The target is a tetrahaem cytochrome domain-containing protein from Pseudomonadota, and the binder is an antibody Fv.

Target sequence: MKFNRLITTAAILLAGAFCTAQAAPTMAKHMQKGVTCEQCHNSSAPVAAAKSKACMKCHNYQDLAAASAAKKVALNPHDSHAGQLRCTLCHKEHEQSVLYCRQCHKNAEDKRFDMAVP

Starting Fv: VH: EVQLVESGGGLVKPGGSLRLSCAASGFTFSSYWMSWVRQTPEKRLEWVATINLSGSFAYFPDSVQGRFTISRDNAKNSLYLQMNSLRAEDTAVYYCARLSQWLSFGAIDSWGQGTTVTVSS VL: DIVMTQTPLSLSVTPGQPASISCKSSQSLLDGNEDEELNWYLQKPGQSPQLLIYLVSDRASGVPDRFSGSGSGTDFTLKISRVEAEDVGVYYCLQNLQYPPTFGGGTKVEIK

Structure prediction before any mutation:
Amino acid sequence: MKFNRLITTAAILLAGAFCTAQAAPTMAKHMQKGVTCEQCHNSSAPVAAAKSKACMKCHNYQDLAAASAAKKVALNPHDSHAGQLRCTLCHKEHEQSVLYCRQCHKNAEDKRFDMAVP
Amino acid sequence: EVQLVESGGGLVKPGGSLRLSCAASGFTFSSYWMSWVRQTPEKRLEWVATINLSGSFAYFPDSVQGRFTISRDNAKNSLYLQMNSLRAEDTAVYYCARLSQWLSFGAIDSWGQGTTVTVSS
Amino acid sequence: DIVMTQTPLSLSVTPGQPASISCKSSQSLLDGNEDEELNWYLQKPGQSPQLLIYLVSDRASGVPDRFSGSGSGTDFTLKISRVEAEDVGVYYCLQNLQYPPTFGGGTKVEIK
């Protein structure tokens, strides 16, 4: 767990230069609803990825866990054995989101982990 | 008002068993990870068990692994700790604990009043 | 397991004076750019523990602003700017970065 969290720090530097309409699908949705760079980063000129607490100003884990459970799939990424993971391990506002679970669950035939991450 | 009320503590001999219960009210129980934490006679706090929202995963320290089981009944707003093969070092006040909806375990944001378990010959 | 070491073990404070409690972890609690999962609890006499500070420095609801948390990596501090009679009790830190979550040994704060 600790090692994987350090990897996200390198991606942060690339994201800090942009706050424009040229974003991944998730960022486009937030911009359409009027969400600003500062609401995620607490700065109009950010130098690091947003902290999970910024996401949680609008989202909460119990609602996400319930919504994920309602999808009737085997994996609930918001109620898994990994605990309540920081959001940016999966959700990337400025690039393609990834399923963090695949860092350990590498068997391509295990289709539980072919989940799209918005 | 969040309330967590533990019960089932008592005096038991080494090797015995007890089942603790925690009745939860004042919040949506099924939306919170829950834990048991114990406080020894020396006033040390020790984490004992954690259970996720659905009850599909449970976590224990090595000191109780294989002896204790945690479960929840979301329909009854109840948390349980089954303690088997009890030892003198399990003597403690056992707290039911609600975890905040924050990273990993989260902070314990609510504690019950505790139930006392005494393991003595 | 991450060992949490608190100092001092006890602290006797004149009312209205500041108090400072140290919590040191045996391993870094850094988690990328997230705030560290380091929490502080107060157990008043005869009561259950209550949350004071989470994520190093965030005050729990209803906690007076005379309580502040700071620190990073392995070194964390709880400060009380002006100790009041209601602040008497045992203070504990907790790391929740990795299993098992572990508490410090406690710091007893008394009024002299």

Numbering runs sequentially along each chain and follows no antibody scheme. All structures here are modelled, so read every effect on binding as a computed prediction and never as a measurement.

The site joins a target loop, H78 to R86, with a largely helical patch that includes K51, S52, K53, M56 and Q62. In the starting model, heavy-chain CDR-H2 meets target D79, S80 and H81, while CDR-H3 lies between target Q84 and the helical patch. Light-chain CDR-L1 and CDR-L2 present acidic side chains to target K51, K53 and R86. Each design is built on, and compared with, the best so far, called the working design.

## Design 1: heavy-chain F57I

Heavy-chain F57, in CDR-H2, rests against target S80 and H81. F57I trades its aromatic ring for a branched aliphatic group.

Predicted binding is sharply reduced, and the mutation is dropped. The complex can no longer be modelled with confidence, so there are no new contacts to read. A flat ring probably fits against the target histidine in a way that isoleucine cannot, although both side chains are hydrophobic.

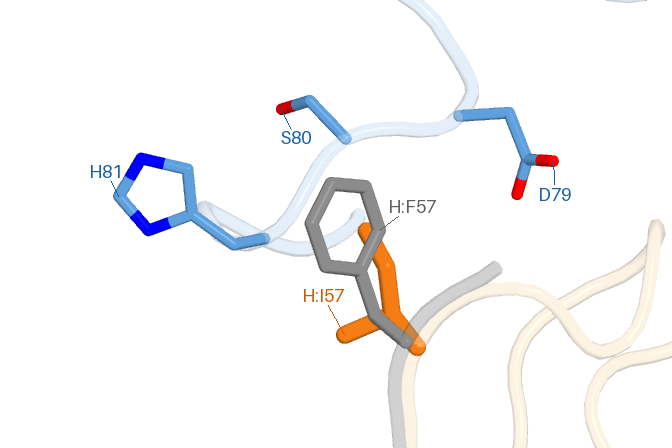
Heavy-chain F57I beside target D79, S80 and H81, with the old side chain in gray, the new one in orange and target residues in blue. The close-ups each come from a single predicted structure, whose polar contacts are dashed; the description keeps to bonds found in a majority of the models.

## Design 2: light-chain G32D + N33D

In CDR-L1, light-chain G32 only grazes target R86, and light-chain N33 hydrogen-bonds to the backbone of target A49. Both become aspartate.

The pair ranks far lower and is discarded. No reliable binding arrangement emerges. The loop may need glycine's backbone freedom, or extra charge may strain an already acidic stretch, but the two mutations cannot be judged separately.

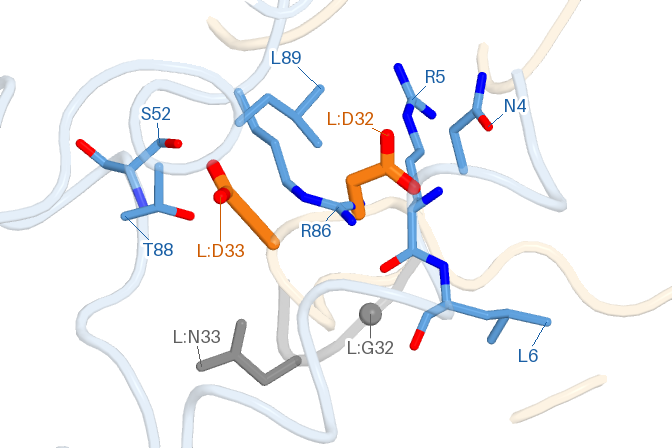
Light-chain G32D + N33D laid onto the earlier design's pose, near target residues including S52, R86, T88 and L89.

## Design 3: light-chain L97I

Light-chain L97, in CDR-L3, makes no lasting contact with the target. L97I keeps its size and moves the branch point next to the backbone.

This design underperforms in silico by a wide margin, so leucine stays. Its placement on the target is uncertain, and the contacts do not explain the loss. An indirect effect on loop shape is one possibility.

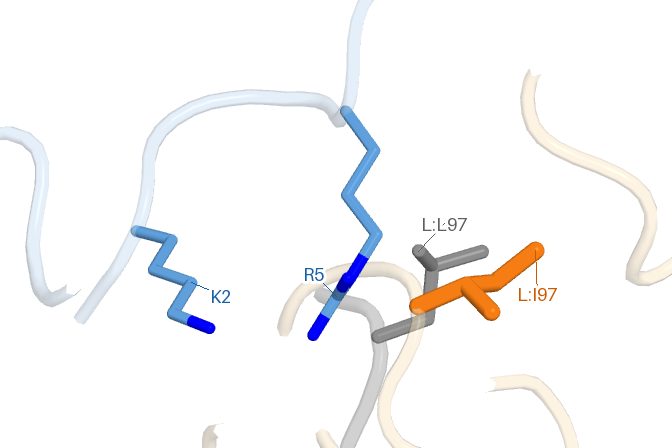
Light-chain L97I, shown with target K2 and R5.

## Design 4: heavy-chain S54A + Q101T

Heavy-chain S54, in CDR-H2, hydrogen-bonds to target D79 through both backbone and side chain. Heavy-chain Q101, in CDR-H3, lies against target Q62 and hydrogen-bonds to it. Both side chains are shortened.

Computed binding goes up, and this becomes the working design. Heavy-chain A54 keeps the backbone bond to target D79, and heavy-chain T101 still touches target Q62, but the side-chain hydrogen bonds are gone. Such bonds compete with water and may have contributed little here. Either mutation, or both, could account for the gain.

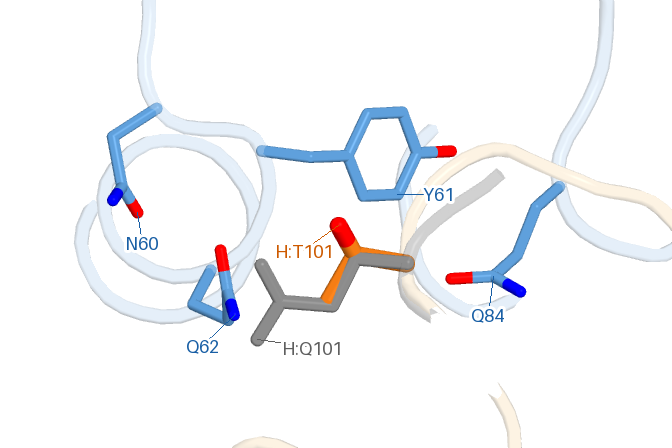
Heavy-chain Q101T among target N60, Y61, Q62 and Q84.

## Design 5: light-chain N33M + D35R

Light-chain N33 bonds to the backbone of target A49, while light-chain D35 leans on target K51 and forms salt bridges with target K51 and K53. The mutations remove an amide and reverse a charge.

Predicted affinity is much lower, and neither is kept. The model yields no trustworthy pose. Repulsion between the new arginine and the target lysines is a plausible cause, though methionine may share the blame.

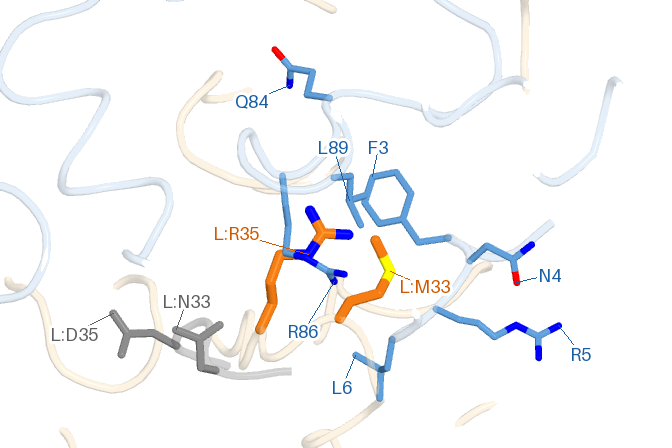
Light-chain N33M + D35R superposed on the earlier design's pose, with target residues including R5, Q84, R86 and L89.

## Design 6: heavy-chain S104L

In the working design, heavy-chain S104 of CDR-H3 makes only glancing contact with target Q84. S104L puts a larger, nonpolar side chain there.

The design ranks lower, and serine is retained. Heavy-chain L104 reaches target S52 and M56, but heavy-chain W102 loses its packing against target K53 and M56. The leucine appears to compete with the tryptophan for the same surface, so its new contacts come at a neighbour's expense.

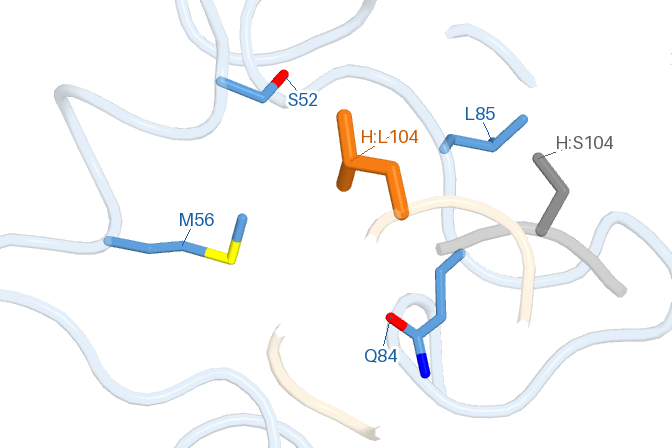
Heavy-chain S104L near target S52, M56, Q84 and L85, with the old binder laid onto the new pose.

## Design 7: light-chain D35W

Light-chain D35 pairs its negative charge with target K51 and K53. D35W replaces it with a bulky, neutral ring system.

Computed binding goes down, leaving the working design as it is. The pose shifts, with light-chain W35 settling against target S52 and R86. Light-chain N33 gives up its bond to target A49 and bonds through its own backbone to target K51. The new packing probably does not repay the lost salt bridges.

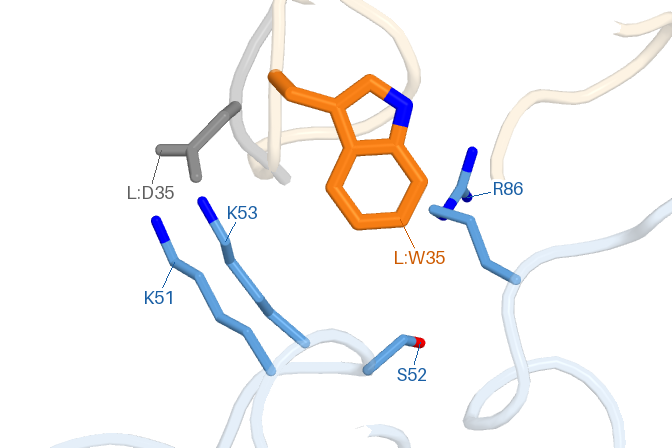
Light-chain D35W with target K51, S52, K53 and R86.

## Design 8: light-chain D31Y

Light-chain D31, in CDR-L1, forms a salt bridge with target R86. D31Y exchanges the acid for an aromatic side chain.

It outperforms the working design in silico and replaces it. Light-chain Y31 lies against target R86 and L89, and the pose moves. Heavy-chain W102 now touches target R86, while light-chain E34 gains a salt bridge to that arginine and a backbone hydrogen bond to target K51. The light-chain N33 bond to target A49 and the light-chain D35 bridge to target K53 disappear. Tyrosine likely helps by covering the arginine and the nearby leucine while another acid takes over the charge pairing.

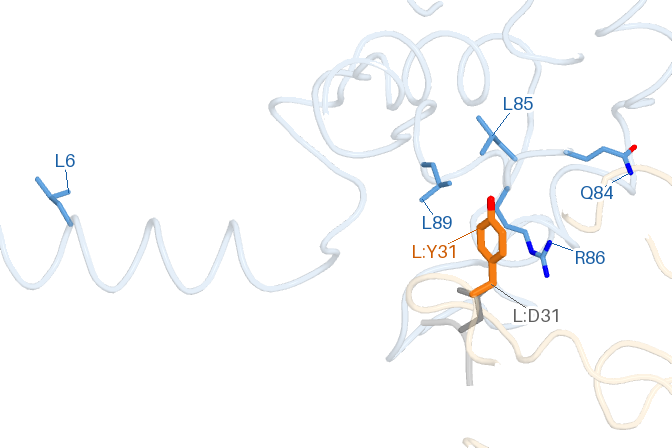
Light-chain D31Y beside target L6, Q84, L85, R86 and L89.

## Design 9: heavy-chain S100T

Heavy-chain S100, in CDR-H3, hydrogen-bonds through its backbone to target Q84. S100T adds a methyl group.

Predicted binding is improved, and the mutation is carried forward. Heavy-chain T100 makes the same backbone bond, so the contacts offer no explanation. The branched side chain may steady the loop in its bound shape.

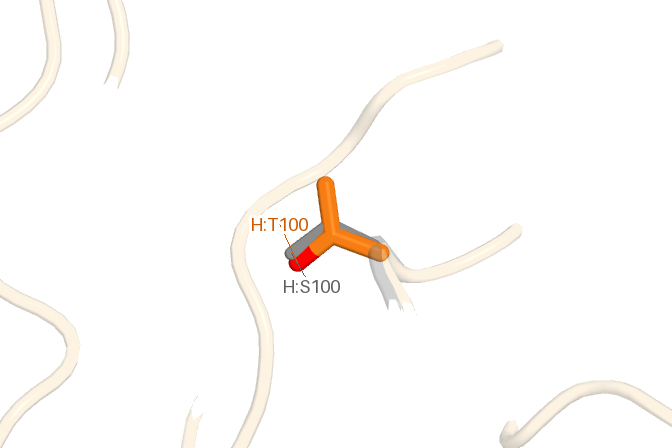
Heavy-chain S100T, with no target residue close enough to be drawn.

## Design 10: light-chain N33E

Light-chain N33 now just brushes target K51. N33E lengthens the side chain and gives it a negative charge.

Predicted binding is essentially unchanged, and the working design keeps asparagine. Light-chain E33 has the same faint contact with the lysine and forms no salt bridge. In this pose, the position seems too peripheral for the added charge to matter.

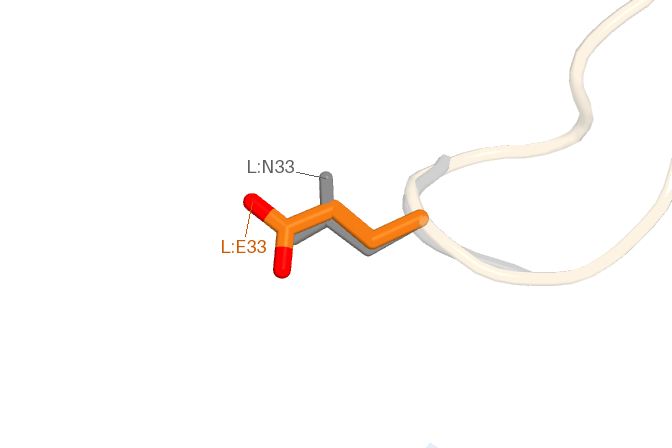
Light-chain N33E, with no target residue near enough to appear.

## Design 11: light-chain D35P

In the current pose, light-chain D35 forms its salt bridge with target R86. D35P removes the charge and constrains the backbone.

Predicted affinity is lower, so aspartate remains. Light-chain P35 makes a backbone hydrogen bond to target R86, and light-chain E37 gains packing there. The backbone bond to target K51 passes from light-chain E34 to light-chain N33. Every replacement tried for light-chain D35 removes the acid, which suggests that its charge is useful against this basic patch.

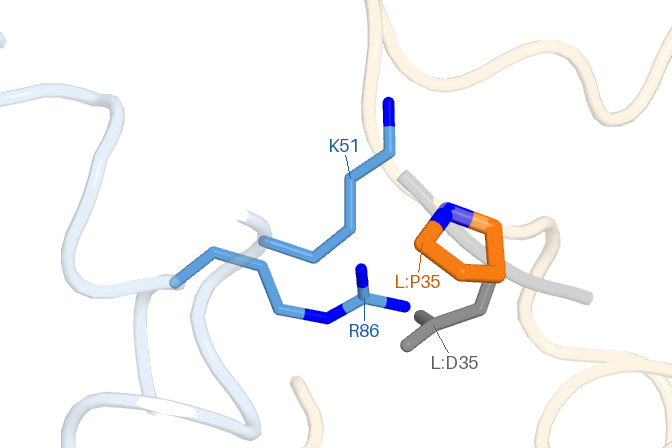
Light-chain D35P next to target K51 and R86.

## Design 12: heavy-chain L53N + light-chain D58G

Heavy-chain L53, in CDR-H2, touches target D79 and bonds to it through the backbone. Light-chain D58, in CDR-L2, forms a salt bridge with target K53. The first turns polar and the second loses its side chain.

The combination underperforms in silico and is set aside. Heavy-chain N53 preserves the contacts with target D79, but light-chain G58 has no steady partner, and light-chain E34 loses its backbone bond to target K51. The missing salt bridge is the likelier cause, although neither mutation is tested alone.

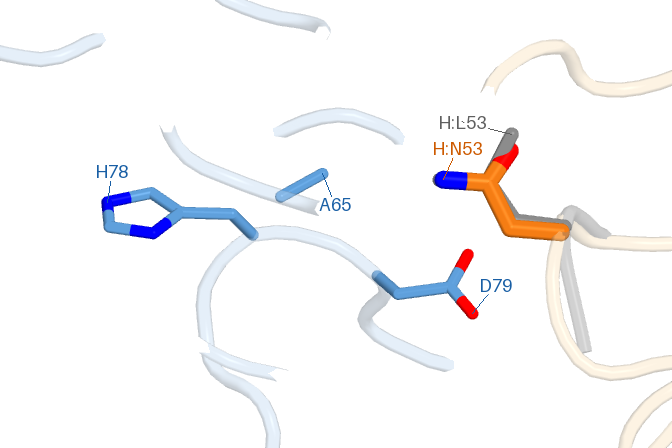
Heavy-chain L53N near target A65, H78 and D79.

## Design 13: heavy-chain W102L

Heavy-chain W102, in CDR-H3, spans target S52, K53, M56, Y61 and R86, and its backbone bonds to target Q84. W102L substitutes a smaller hydrophobic group.

Predicted binding is reduced, and tryptophan stays. Heavy-chain L102 keeps the backbone bond and the packing with target S52, Y61 and R86, but no longer reaches target K53 or M56. The broad indole ring seems necessary to cover the whole patch. The same contacts vanish from this position in design 6.

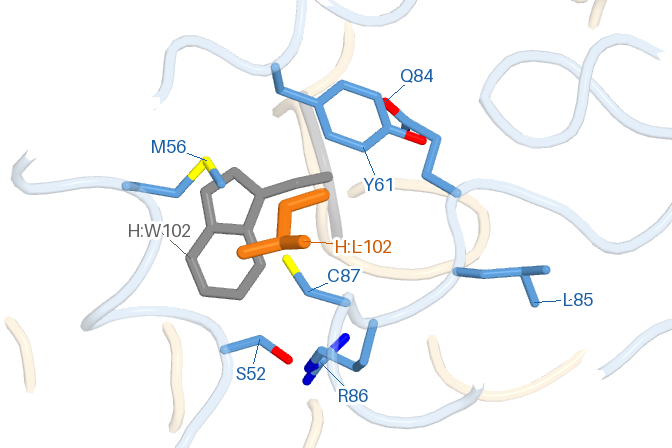
Heavy-chain W102L among target residues including S52, M56, Y61, Q84 and R86.

## Design 14: heavy-chain S104I + light-chain Y31E

Heavy-chain S104 now bonds through its backbone to both the backbone and side chain of target Q84. Light-chain Y31 covers target R86 and L89. The mutations add bulk at the first position and return an acid to the second.

This pair ranks lower and is not adopted. Heavy-chain I104 keeps only the backbone-to-backbone bond. Light-chain E31 touches target R86 and makes a backbone bond to it, but misses target L89. Heavy-chain W102 leaves target R86, and light-chain E34 loses its salt bridge there and its backbone bond to target K51. Gains elsewhere, such as a heavy-chain L103 backbone bond to target Q84, apparently fall short. Much of the design 8 network is undone, which hints at the loss of tyrosine, but isoleucine may also contribute.

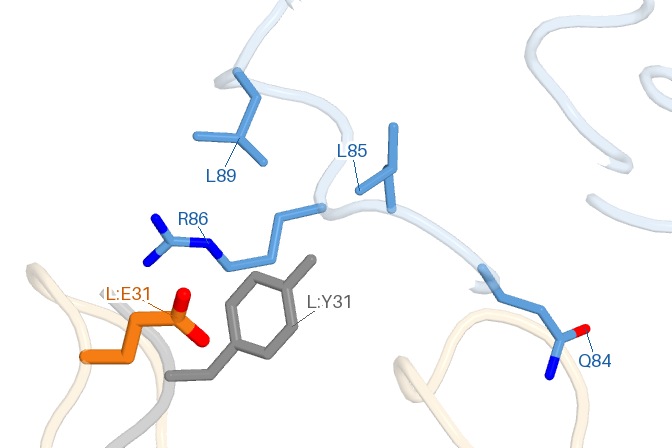
Light-chain Y31E with target Q84, L85, R86 and L89.

## Design 15: heavy-chain T101K

Heavy-chain T101 sits against target Y61 and Q62. T101K introduces a long, positively charged side chain.

Computed binding goes down, and threonine is kept. Heavy-chain K101 touches target Q62 but not Y61, while light-chain E34 picks up packing with target T88. A compact side chain probably suits this helical surface better than a long, flexible one, a reading consistent with design 4.

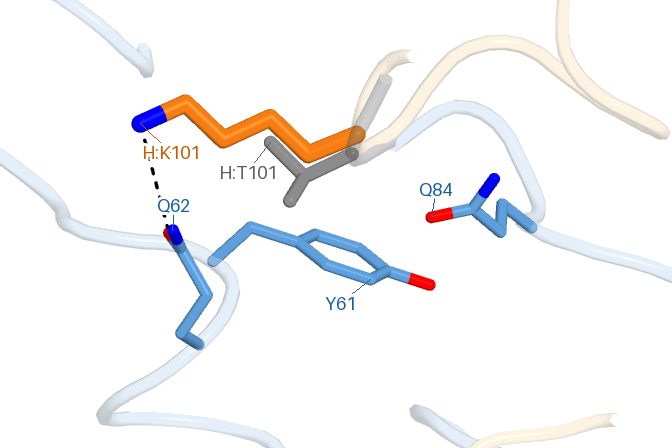
Heavy-chain T101K beside target Y61, Q62 and Q84.

## Design 16: heavy-chain W33D + light-chain E34S

Heavy-chain W33, in CDR-H1, hydrogen-bonds to target D79 and lies over target G83 and Q84. Light-chain E34 nestles among target K51, S52 and R86, with hydrogen bonds to target K51, S52 and T88 and a salt bridge to the arginine. Both side chains shrink.

Predicted affinity is far lower, and the working design stands. No dependable complex is obtained. Both original residues are well connected, and the new aspartate could also repel target D79, so either mutation might cause the drop.

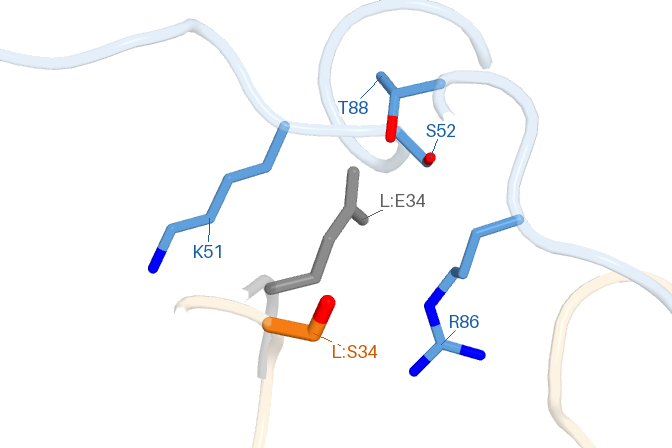
Light-chain E34S laid onto the earlier design's pose, with target K51, S52, R86 and T88.

## The resulting Fv

The overall best is design 9, which carries heavy-chain S54A + S100T + Q101T and light-chain D31Y. It ranks far higher than the starting Fv, and its interface is predicted with confidence.

Final Fv: VH: EVQLVESGGGLVKPGGSLRLSCAASGFTFSSYWMSWVRQTPEKRLEWVATINLAGSFAYFPDSVQGRFTISRDNAKNSLYLQMNSLRAEDTAVYYCARLTTWLSFGAIDSWGQGTTVTVSS VL: DIVMTQTPLSLSVTPGQPASISCKSSQSLLYGNEDEELNWYLQKPGQSPQLLIYLVSDRASGVPDRFSGSGSGTDFTLKISRVEAEDVGVYYCLQNLQYPPTFGGGTKVEIK

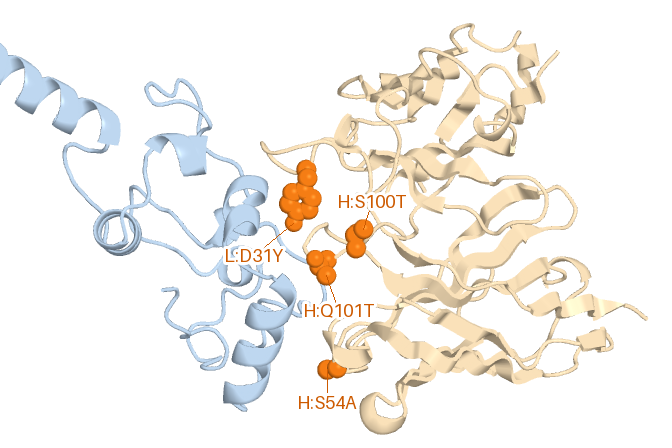
The whole final complex, with the target in pale blue, the binder in pale orange and side chains that differ from the start as orange spheres.

## What this target wants

Along the target loop from D79 to Q84, the predictions favor aromatic cover and backbone hydrogen bonds. Heavy-chain W33, F57, Y59 and F105 supply the rings, though only F57 is tested alone. Heavy-chain L53 and A54 bond to target D79, and heavy-chain T100, W102 and S104 to target Q84. Against the helical patch, the preferred CDR-H3 has a broad tryptophan at heavy-chain 102, compact threonines at 100 and 101, and a small serine at 104.

Around target K51, K53 and R86, the predictions favor well-placed acids beside an aromatic ring. Light-chain E34, D35 and E37 pair with target R86, light-chain D58 pairs with target K53, and light-chain Y31 covers target R86 and L89.

The models argue against shrinking the interface aromatics, adding bulk at heavy-chain 104, placing lysine at heavy-chain 101 or removing the acid at light-chain 35. They also favor keeping light-chain L97, despite its lack of steady target contact, and, on the weaker evidence of paired mutations, light-chain G32, E34 and D58.